# Changing a nanobody against SAR1A

The target is the GTP-binding protein SAR1A from Pentapetalae.

Target sequence: MKVDAVVYLVDSCDKERFAESKKELDALLSDEALTNVPFLILGNKIDISYAASEDKLRYSLGLTNFTTGKGKVNLADSNVRPLEVFMCSIVRKMGYGDGFKWLSQYIK

Starting nanobody, numbered sequentially along the chain: EVQLVESGGGLVQAGGSLRLFCAASGFTFSDTIAAWLRQAPGKRREWVALIMPGDSTEYADSVKDRFTISRDNAKNTVSLQMNSLKPEDTAIYFCARQFGGQLLLWGQGTQVTVSS

A model of the two together, with the target as the first chain:
Amino acid sequence: MKVDAVVYLVDSCDKERFAESKKELDALLSDEALTNVPFLILGNKIDISYAASEDKLRYSLGLTNFTTGKGKVNLADSNVRPLEVFMCSIVRKMGYGDGFKWLSQYIK
Amino acid sequence: EVQLVESGGGLVQAGGSLRLFCAASGFTFSDTIAAWLRQAPGKRREWVALIMPGDSTEYADSVKDRFTISRDNAKNTVSLQMNSLKPEDTAIYFCARQFGGQLLLWGQGTQVTVSS
Repeated sequence: MKVDAVVYLVDSCDKERFAESKKELDALLSDEALTNVPFLILGNKIDISYAASEDKLRYSLGLTNFTTGKGKVNLADSNVRPLEVFMCSIVRKMGYGDGFKWLSQYIK
Repeated sequence: EVQLVESGGGLVQAGGSLRLFCAASGFTFSDTIAAWLRQAPGKRREWVALIMPGDSTEYADSVKDRFTISRDNAKNTVSLQMNSLKPEDTAIYFCARQFGGQLLLWGQGTQVTVSS
């Protein structure tokens, strides 16, 4: 079974689960089979006023220093695994498309 | 063991239609992320279509308005309706289903060949 990407969906309103989400994500990040696989983290439910901000989610998941940038940067030259957080609302159909467009440039 | 089996491919004339199916066994996938990807000979694998929890969708620009991804959770299947097919759509098409935070790409795929 071959994995070409990790897409990790997080409920940005469920702050009680952030520690568990961090534990799950850390396990994926440490998996040797995934060392060359791009990671897309989707912070869902931004349509809800008390949802965590992108910065809060990045901090809670331990990603403040891990993300590689949302621009058109050639990450292959830097030898770092592509990883980014995109905030989205599945109900409002917002944000996840941009995340997948970002992800698609690294699918091999 | 979890298995994903793609089917529905074949040879079709340009302008024609095909419907691809992705059946899963060994695990019942819930309302999670699913996708179709494709790989043409000598080219990199590219994302084609995406369906999110709650059935919101997104498509690569090259197939937008021609392809439609859908799913049937009761049958544990995902499908891709492909209309107005072009020779550049010729590729092996792969289904991916999310499991444990991972987007799983598995199996042989199904060949779609579009002749001009």

All structures and binding outcomes here come from computation, and none has been measured.

## I33P

What does proline at CDR1 position 33 do to the starting nanobody, our first reference?

Result: Predicted binding is far weaker. The isoleucine rests against target V7 and F100, whereas the mutant cannot be placed reliably on the target. Proline shortens the hydrophobic side chain and removes a backbone NH, and either could matter.

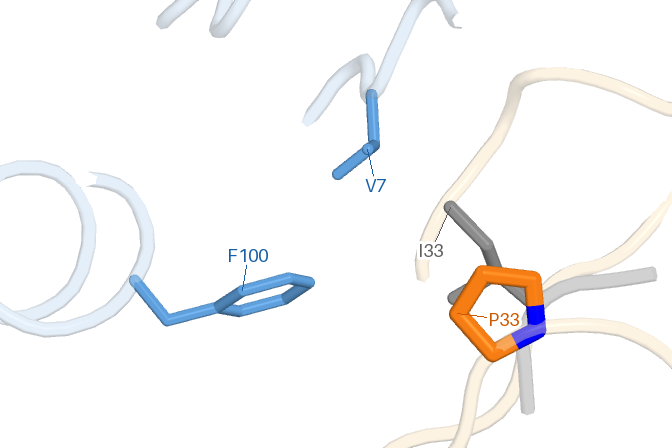
I33P beside target V7 and F100, with the old side chain gray, the new one orange and target residues blue. Here and below, any dashes link polar atoms that lie close in one sampled model; the discussion ignores those that don't recur across predictions.

## L104G

What happens when CDR3 position 104 loses its side chain?

Result: The change is predicted to be harmless, but the reference stays. The leucine touches target M1, while glycine only grazes K2, V3 and D4. Framework R45 and W47 gain contacts with target I107 and K101, which may offset the loss.

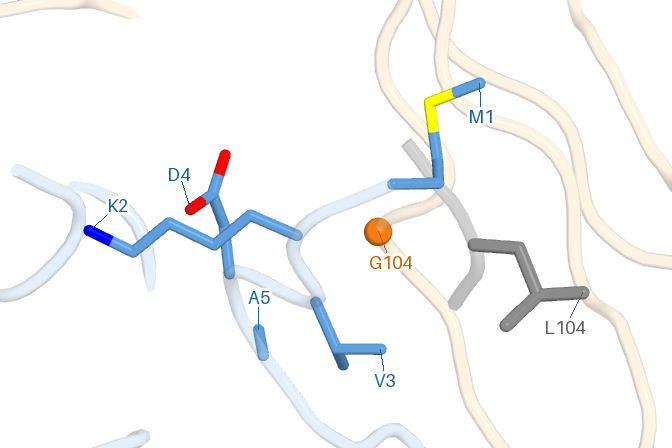
L104G with target residues M1 through A5.

## L50R/L103I/L104M

How does arginine in CDR2 fare alongside two hydrophobic swaps in CDR3?

Result: This mutant ranks far lower. In the reference, binder L50 lies against target Y96 and F100, binder L103 forms a backbone hydrogen bond with A5, and L104 touches M1. The mutant has no dependable binding position. Burying a charge against aromatic rings could be costly, but the three changes cannot be separated.

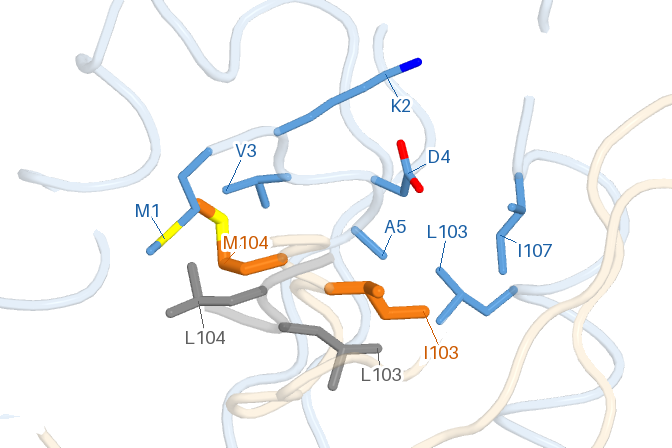
L103I and L104M laid onto the earlier pose, with target M1 through A5, L103 and I107.

## G101I

What does a branched side chain do at CDR3 position 101?

Result: Expected affinity is about the same, so the reference stands. Glycine makes a backbone hydrogen bond with target V7, while isoleucine merely brushes Y8. There seems to be room for a side chain, though this one adds little.

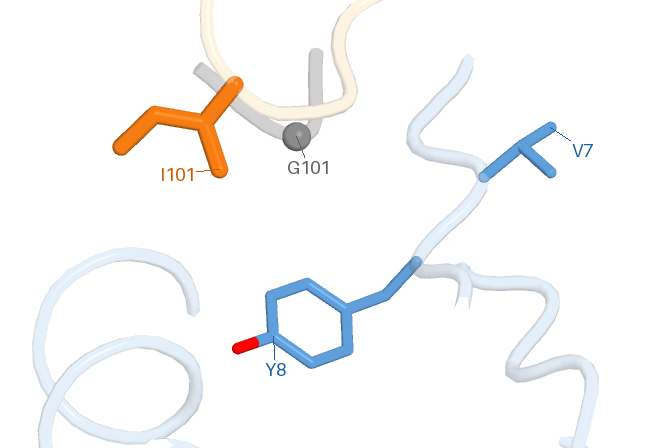
G101I near target V7 and Y8.

## L50S/P53L/G100F

What follows from two changes in CDR2 and a phenylalanine in CDR3?

Result: The mutant is expected to be a far weaker binder. Its placement is uncertain, so there are no new contacts to interpret. Serine offers target Y96 and F100 less nonpolar surface than leucine does. Binder P53 only skims target L9 and I90, and G100 has no consistent partner, but proline and glycine often shape loops. Any of the three could be responsible.

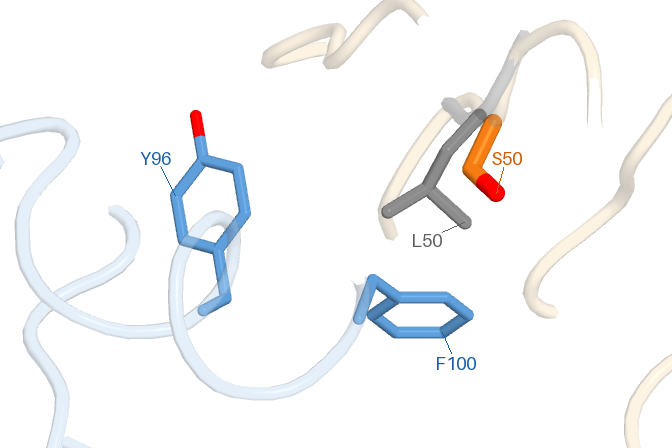
L50S laid onto the earlier pose, facing target Y96 and F100.

## L104D

How does an acid fare at CDR3 position 104?

Result: It is predicted to be very harmful, and no reliable complex emerges. Losing leucine's contact with target M1 is an unlikely explanation, since glycine is tolerated. Aspartate may instead be hard to bury, or be repelled by nearby target D4.

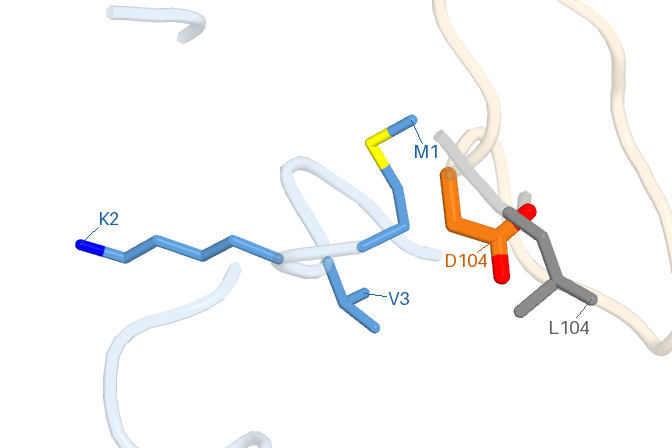
L104D near target M1, K2 and V3.

## L50T

What does threonine do at CDR2 position 50?

Result: L50T is expected to enhance affinity and becomes the reference. Threonine keeps leucine's contacts with target Y96 and F100. In the framework, W47 now reaches target G97 and F100, and R45 reaches I107. The smaller side chain plausibly lets this face of the nanobody settle against the target helix.

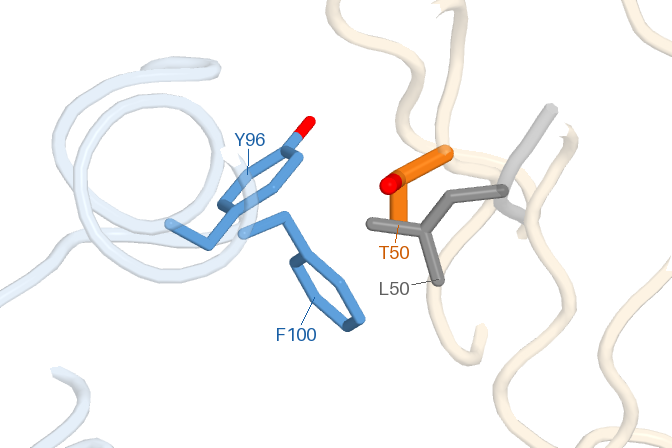
L50T against target Y96 and F100.

## L104Y

What about an aromatic ring at CDR3 position 104?

Result: Predicted binding falls sharply. In the new reference, L104 makes backbone hydrogen bonds with target D4 and A5 and nestles against A5 and V7. Tyrosine only brushes K2 and V3, and binder W106 loses its hydrogen bond to D4. The ring may be too bulky for CDR3 to lie along the target strand.

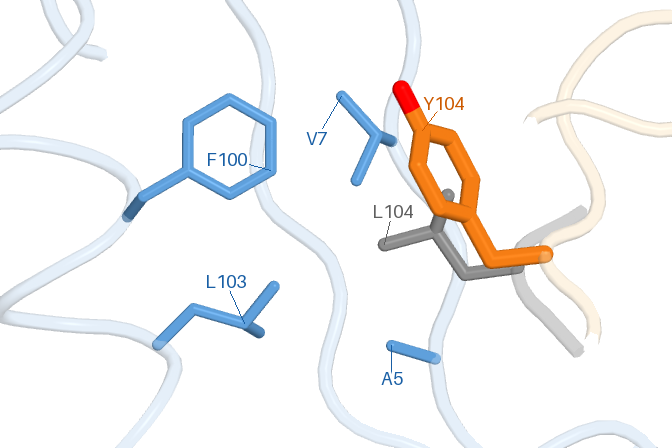
L104Y with target A5, V7, F100 and L103.

## T50P/S56D/F99V

How do proline and aspartate in CDR2 combine with valine in CDR3?

Result: The mutant ranks lower. Proline still contacts target Y96 and F100. D56 touches target I90 and K93 but lacks serine's hydrogen bonds to Y96 and the I90 backbone, and V99 gives up phenylalanine's contact with M1. The missing hydrogen bonds are a plausible cause, though no change is isolated.

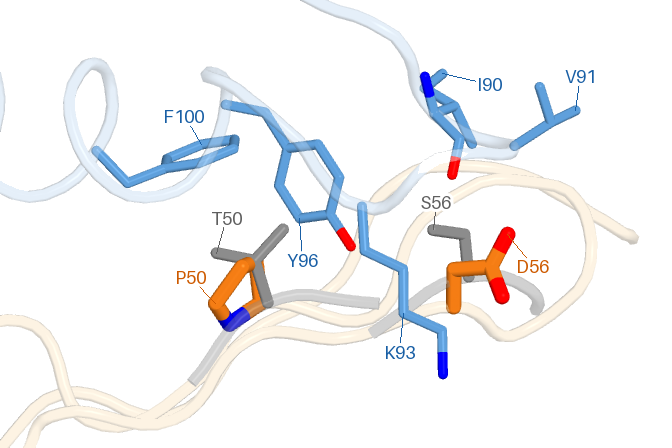
S56D and T50P with target I90, V91, K93, Y96 and F100.

## S56E

What does glutamate alone do at CDR2 position 56?

Result: It is expected to reduce affinity greatly. Glutamate still touches target I90 and gains a salt bridge with K93, but both of serine's hydrogen bonds disappear, as does the bond from binder W106 to target D4. Like aspartate, it cannot donate a side-chain hydrogen bond to a backbone carbonyl. The salt bridge is apparently poor compensation.

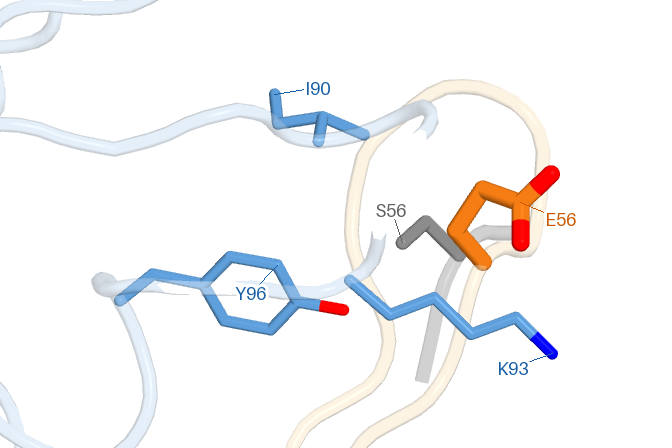
S56E with target I90, K93 and Y96.

## M52V

How does valine compare with methionine at CDR2 position 52?

Result: Predicted binding is weaker. Both residues touch target I90 and Y96, so the difference shows in their neighbors. Binder S56 loses its bonds to I90 and Y96, and T57 loses its bond to Y96, although E58 gains one to the Y96 backbone. Methionine's long, flexible chain may help seat the whole loop.

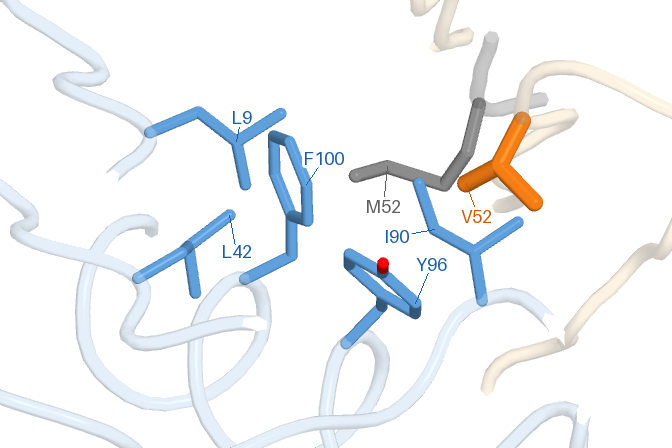
M52V among target L9, L42, I90, Y96 and F100.

## I33R

What does a positive charge do at CDR1 position 33?

Result: This mutant is expected to bind far more weakly. Isoleucine contacts target F100 in the reference, while the arginine mutant finds no convincing arrangement. Together with proline, this suggests that the site needs a nonpolar side chain of about isoleucine's shape.

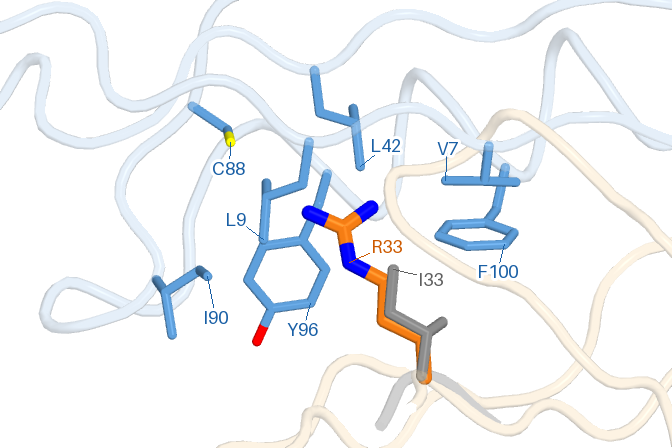
I33R laid onto the earlier pose, among target V7, L9, L42, C88, I90, Y96 and F100.

## Q102R

And what does arginine do at CDR3 position 102?

Result: Q102R is predicted to be helpful and is carried forward as the reference. Glutamine bonds to target V7 through its backbone and touches Y8 and L28. Arginine instead forms salt bridges with target D4 and D31 and leans on L34.

The loop pairs differently too, with binder G101 taking the V7 bond and binder L103 bonding to A5. Contacts with target M1, V3 and I107 are lost, but the charge pairing and new alignment seem to outweigh them.

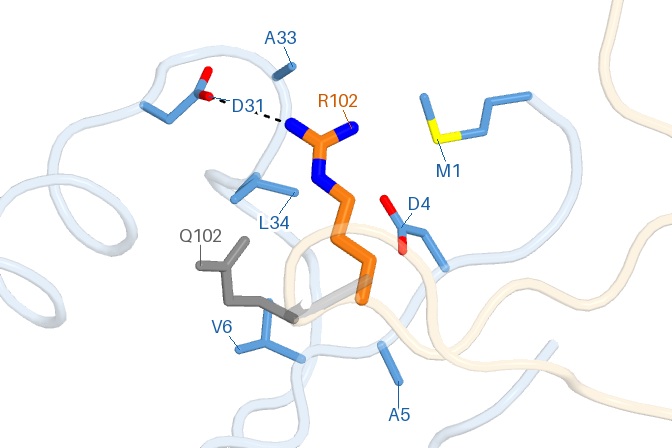
Q102R with the old binder laid onto the new pose, near target D4, D31 and L34.

## F99V/G101N/L104G

What happens when three CDR3 positions change together?

Result: Predicted binding is stronger, and all three changes enter the reference. V99 touches target M1, where F99 had no lasting contact. N101 keeps the V7 backbone bond and adds contacts with Y8 and L28. G104 only grazes D4, giving up leucine's hold on M1 and D4.

Framework L37 and W47 now engage target S104, and R45 regains I107, while binder R102 leaves L34. The fit may be closer overall, but the credit belongs to the combination.

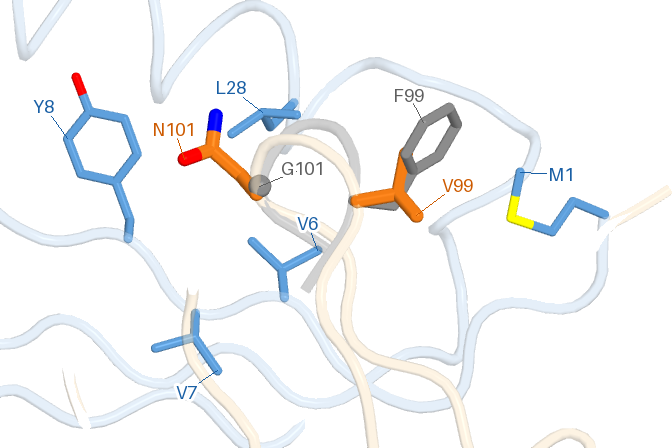
G101N and F99V with target M1, V6, V7, Y8 and L28.

## E58Y/N101G/R102K

How does tyrosine in CDR2 fare with glycine and lysine in CDR3?

Result: The mutant is expected to be a weaker binder. E58 spans target K93, M94, Y96 and G97 and hydrogen-bonds to the backbone of G95 and G97. Tyrosine touches Y96, G97 and F100 without those bonds. G101 keeps the V7 bond but loses Y8 and L28, and K102 contacts V3, L28 and L34 without arginine's bridge to D31. The nanobody also shifts on the target, so the cause is hard to localize.

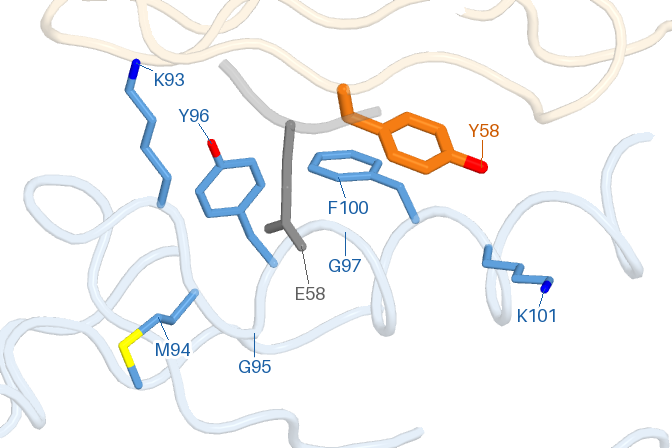
E58Y beside target K93 through G97, F100 and K101.

## T50L/E58Y/N101S

What if that tyrosine comes with leucine at CDR2 position 50 and serine at CDR3 position 101?

Result: The combination is expected to reduce affinity substantially. L50 touches target F100 but not Y96, Y58 again lacks glutamate's hydrogen bonds, and S101 keeps the V7 bond without reaching Y8 or L28. Framework W47 moves from target G97 and K101 to contacts with S104 and I107. This fits the earlier preference for threonine, though all three changes may contribute.

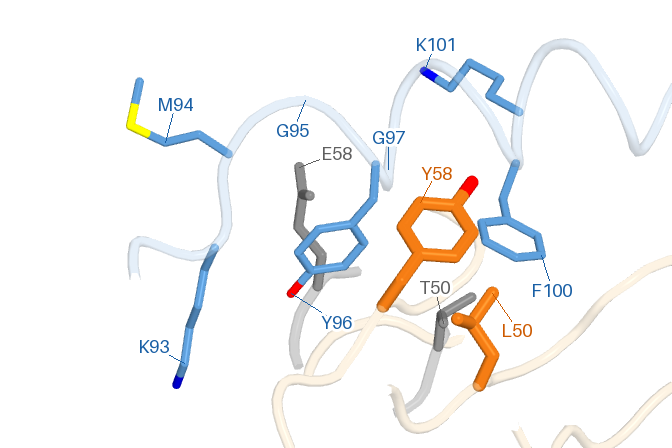
E58Y and T50L beside target K93 through G97, F100 and K101.

## N101S/R102D/L105Y

What do serine, aspartate and tyrosine do together in CDR3?

Result: The mutant ranks much lower. S101 again loses target Y8 and L28. D102 still touches V3 but replaces the bridge to D31 with a potentially repulsive charge. Y105 contacts K2 and D4 and bonds to the K2 backbone, whereas leucine bonds to D4 and touches I107. Framework contacts with target S104 also vanish. Charge reversal is a reasonable suspect, but it is not tested alone.

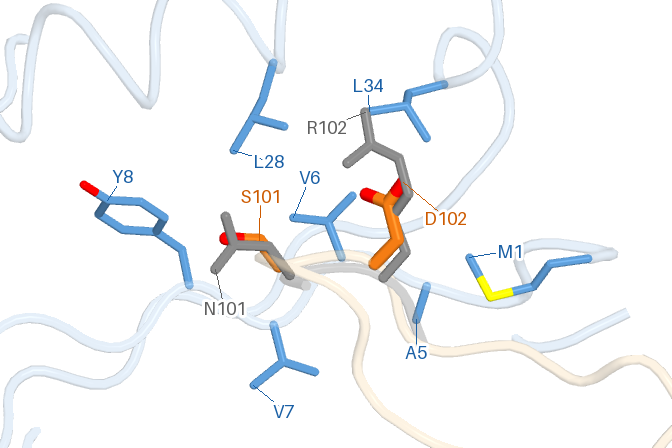
N101S and R102D near target V7, Y8, L28 and L34.

## M52L

How does leucine compare with methionine at CDR2 position 52?

Result: Predicted binding is much weaker. Leucine keeps target Y96 but trades I90 for F100. Framework L37 and W47 lose their hold on target S104, and W47 also leaves G97. Valine ranks lower too, suggesting that a branched side chain cannot reproduce methionine's fit.

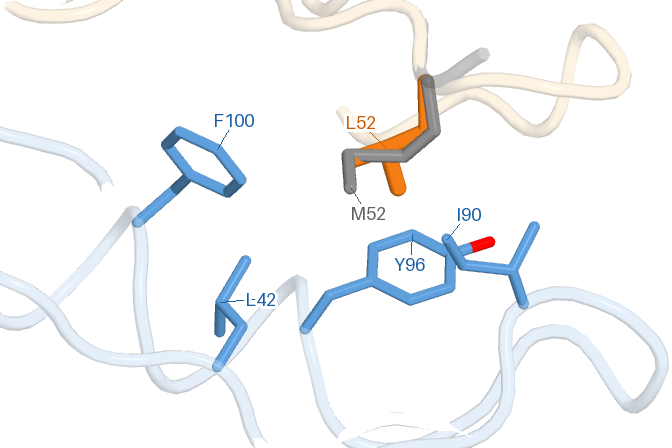
M52L among target L42, I90, Y96 and F100.

## The resulting nanobody

The best design carries L50T/F99V/G101N/Q102R/L104G. It ranks far higher than the start, and its interface is predicted with confidence.

Final sequence: EVQLVESGGGLVQAGGSLRLFCAASGFTFSDTIAAWLRQAPGKRREWVATIMPGDSTEYADSVKDRFTISRDNAKNTVSLQMNSLKPEDTAIYFCARQVGNRLGLWGQGTQVTVSS

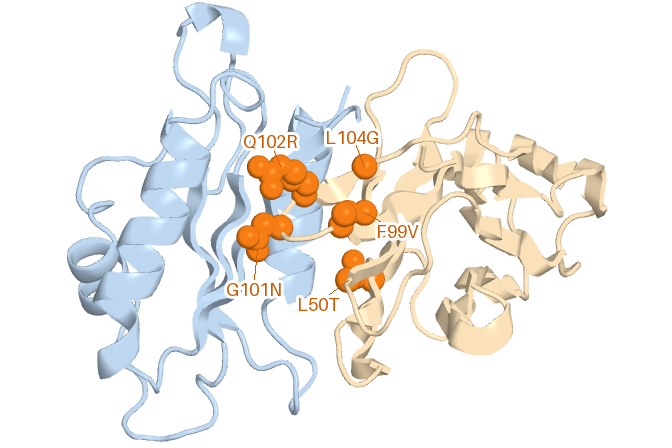
The final complex, with the target pale blue, the binder pale orange and the changed side chains as orange spheres.

## What does SAR1A want from a binder?

Around target I90, Y96 and F100, the predictions favor a precise, largely nonpolar fit: isoleucine at binder position 33, small threonine at 50 and flexible methionine at 52. Binder S56, T57 and E58 add hydrogen bonds, while framework L37, R45 and W47 cover the target from G97 to I107.

Along the target strand from D4 to V7, they favor backbone pairing with CDR3, through binder positions 101, 103 and 105, supported by the Q98 side chain. Arginine at 102 supplies a positive charge for target D31. Valine at 99, asparagine at 101 and glycine at 104 are favored as a set.

The predictions argue against proline or arginine at binder position 33, valine or leucine at 52, glutamate at 56, and aspartate or tyrosine at 104. Tyrosine at 58 and aspartate at 102 also look unfavorable, though only in combinations. A new contact seems to help most when the surrounding hydrogen bonds and packing survive it.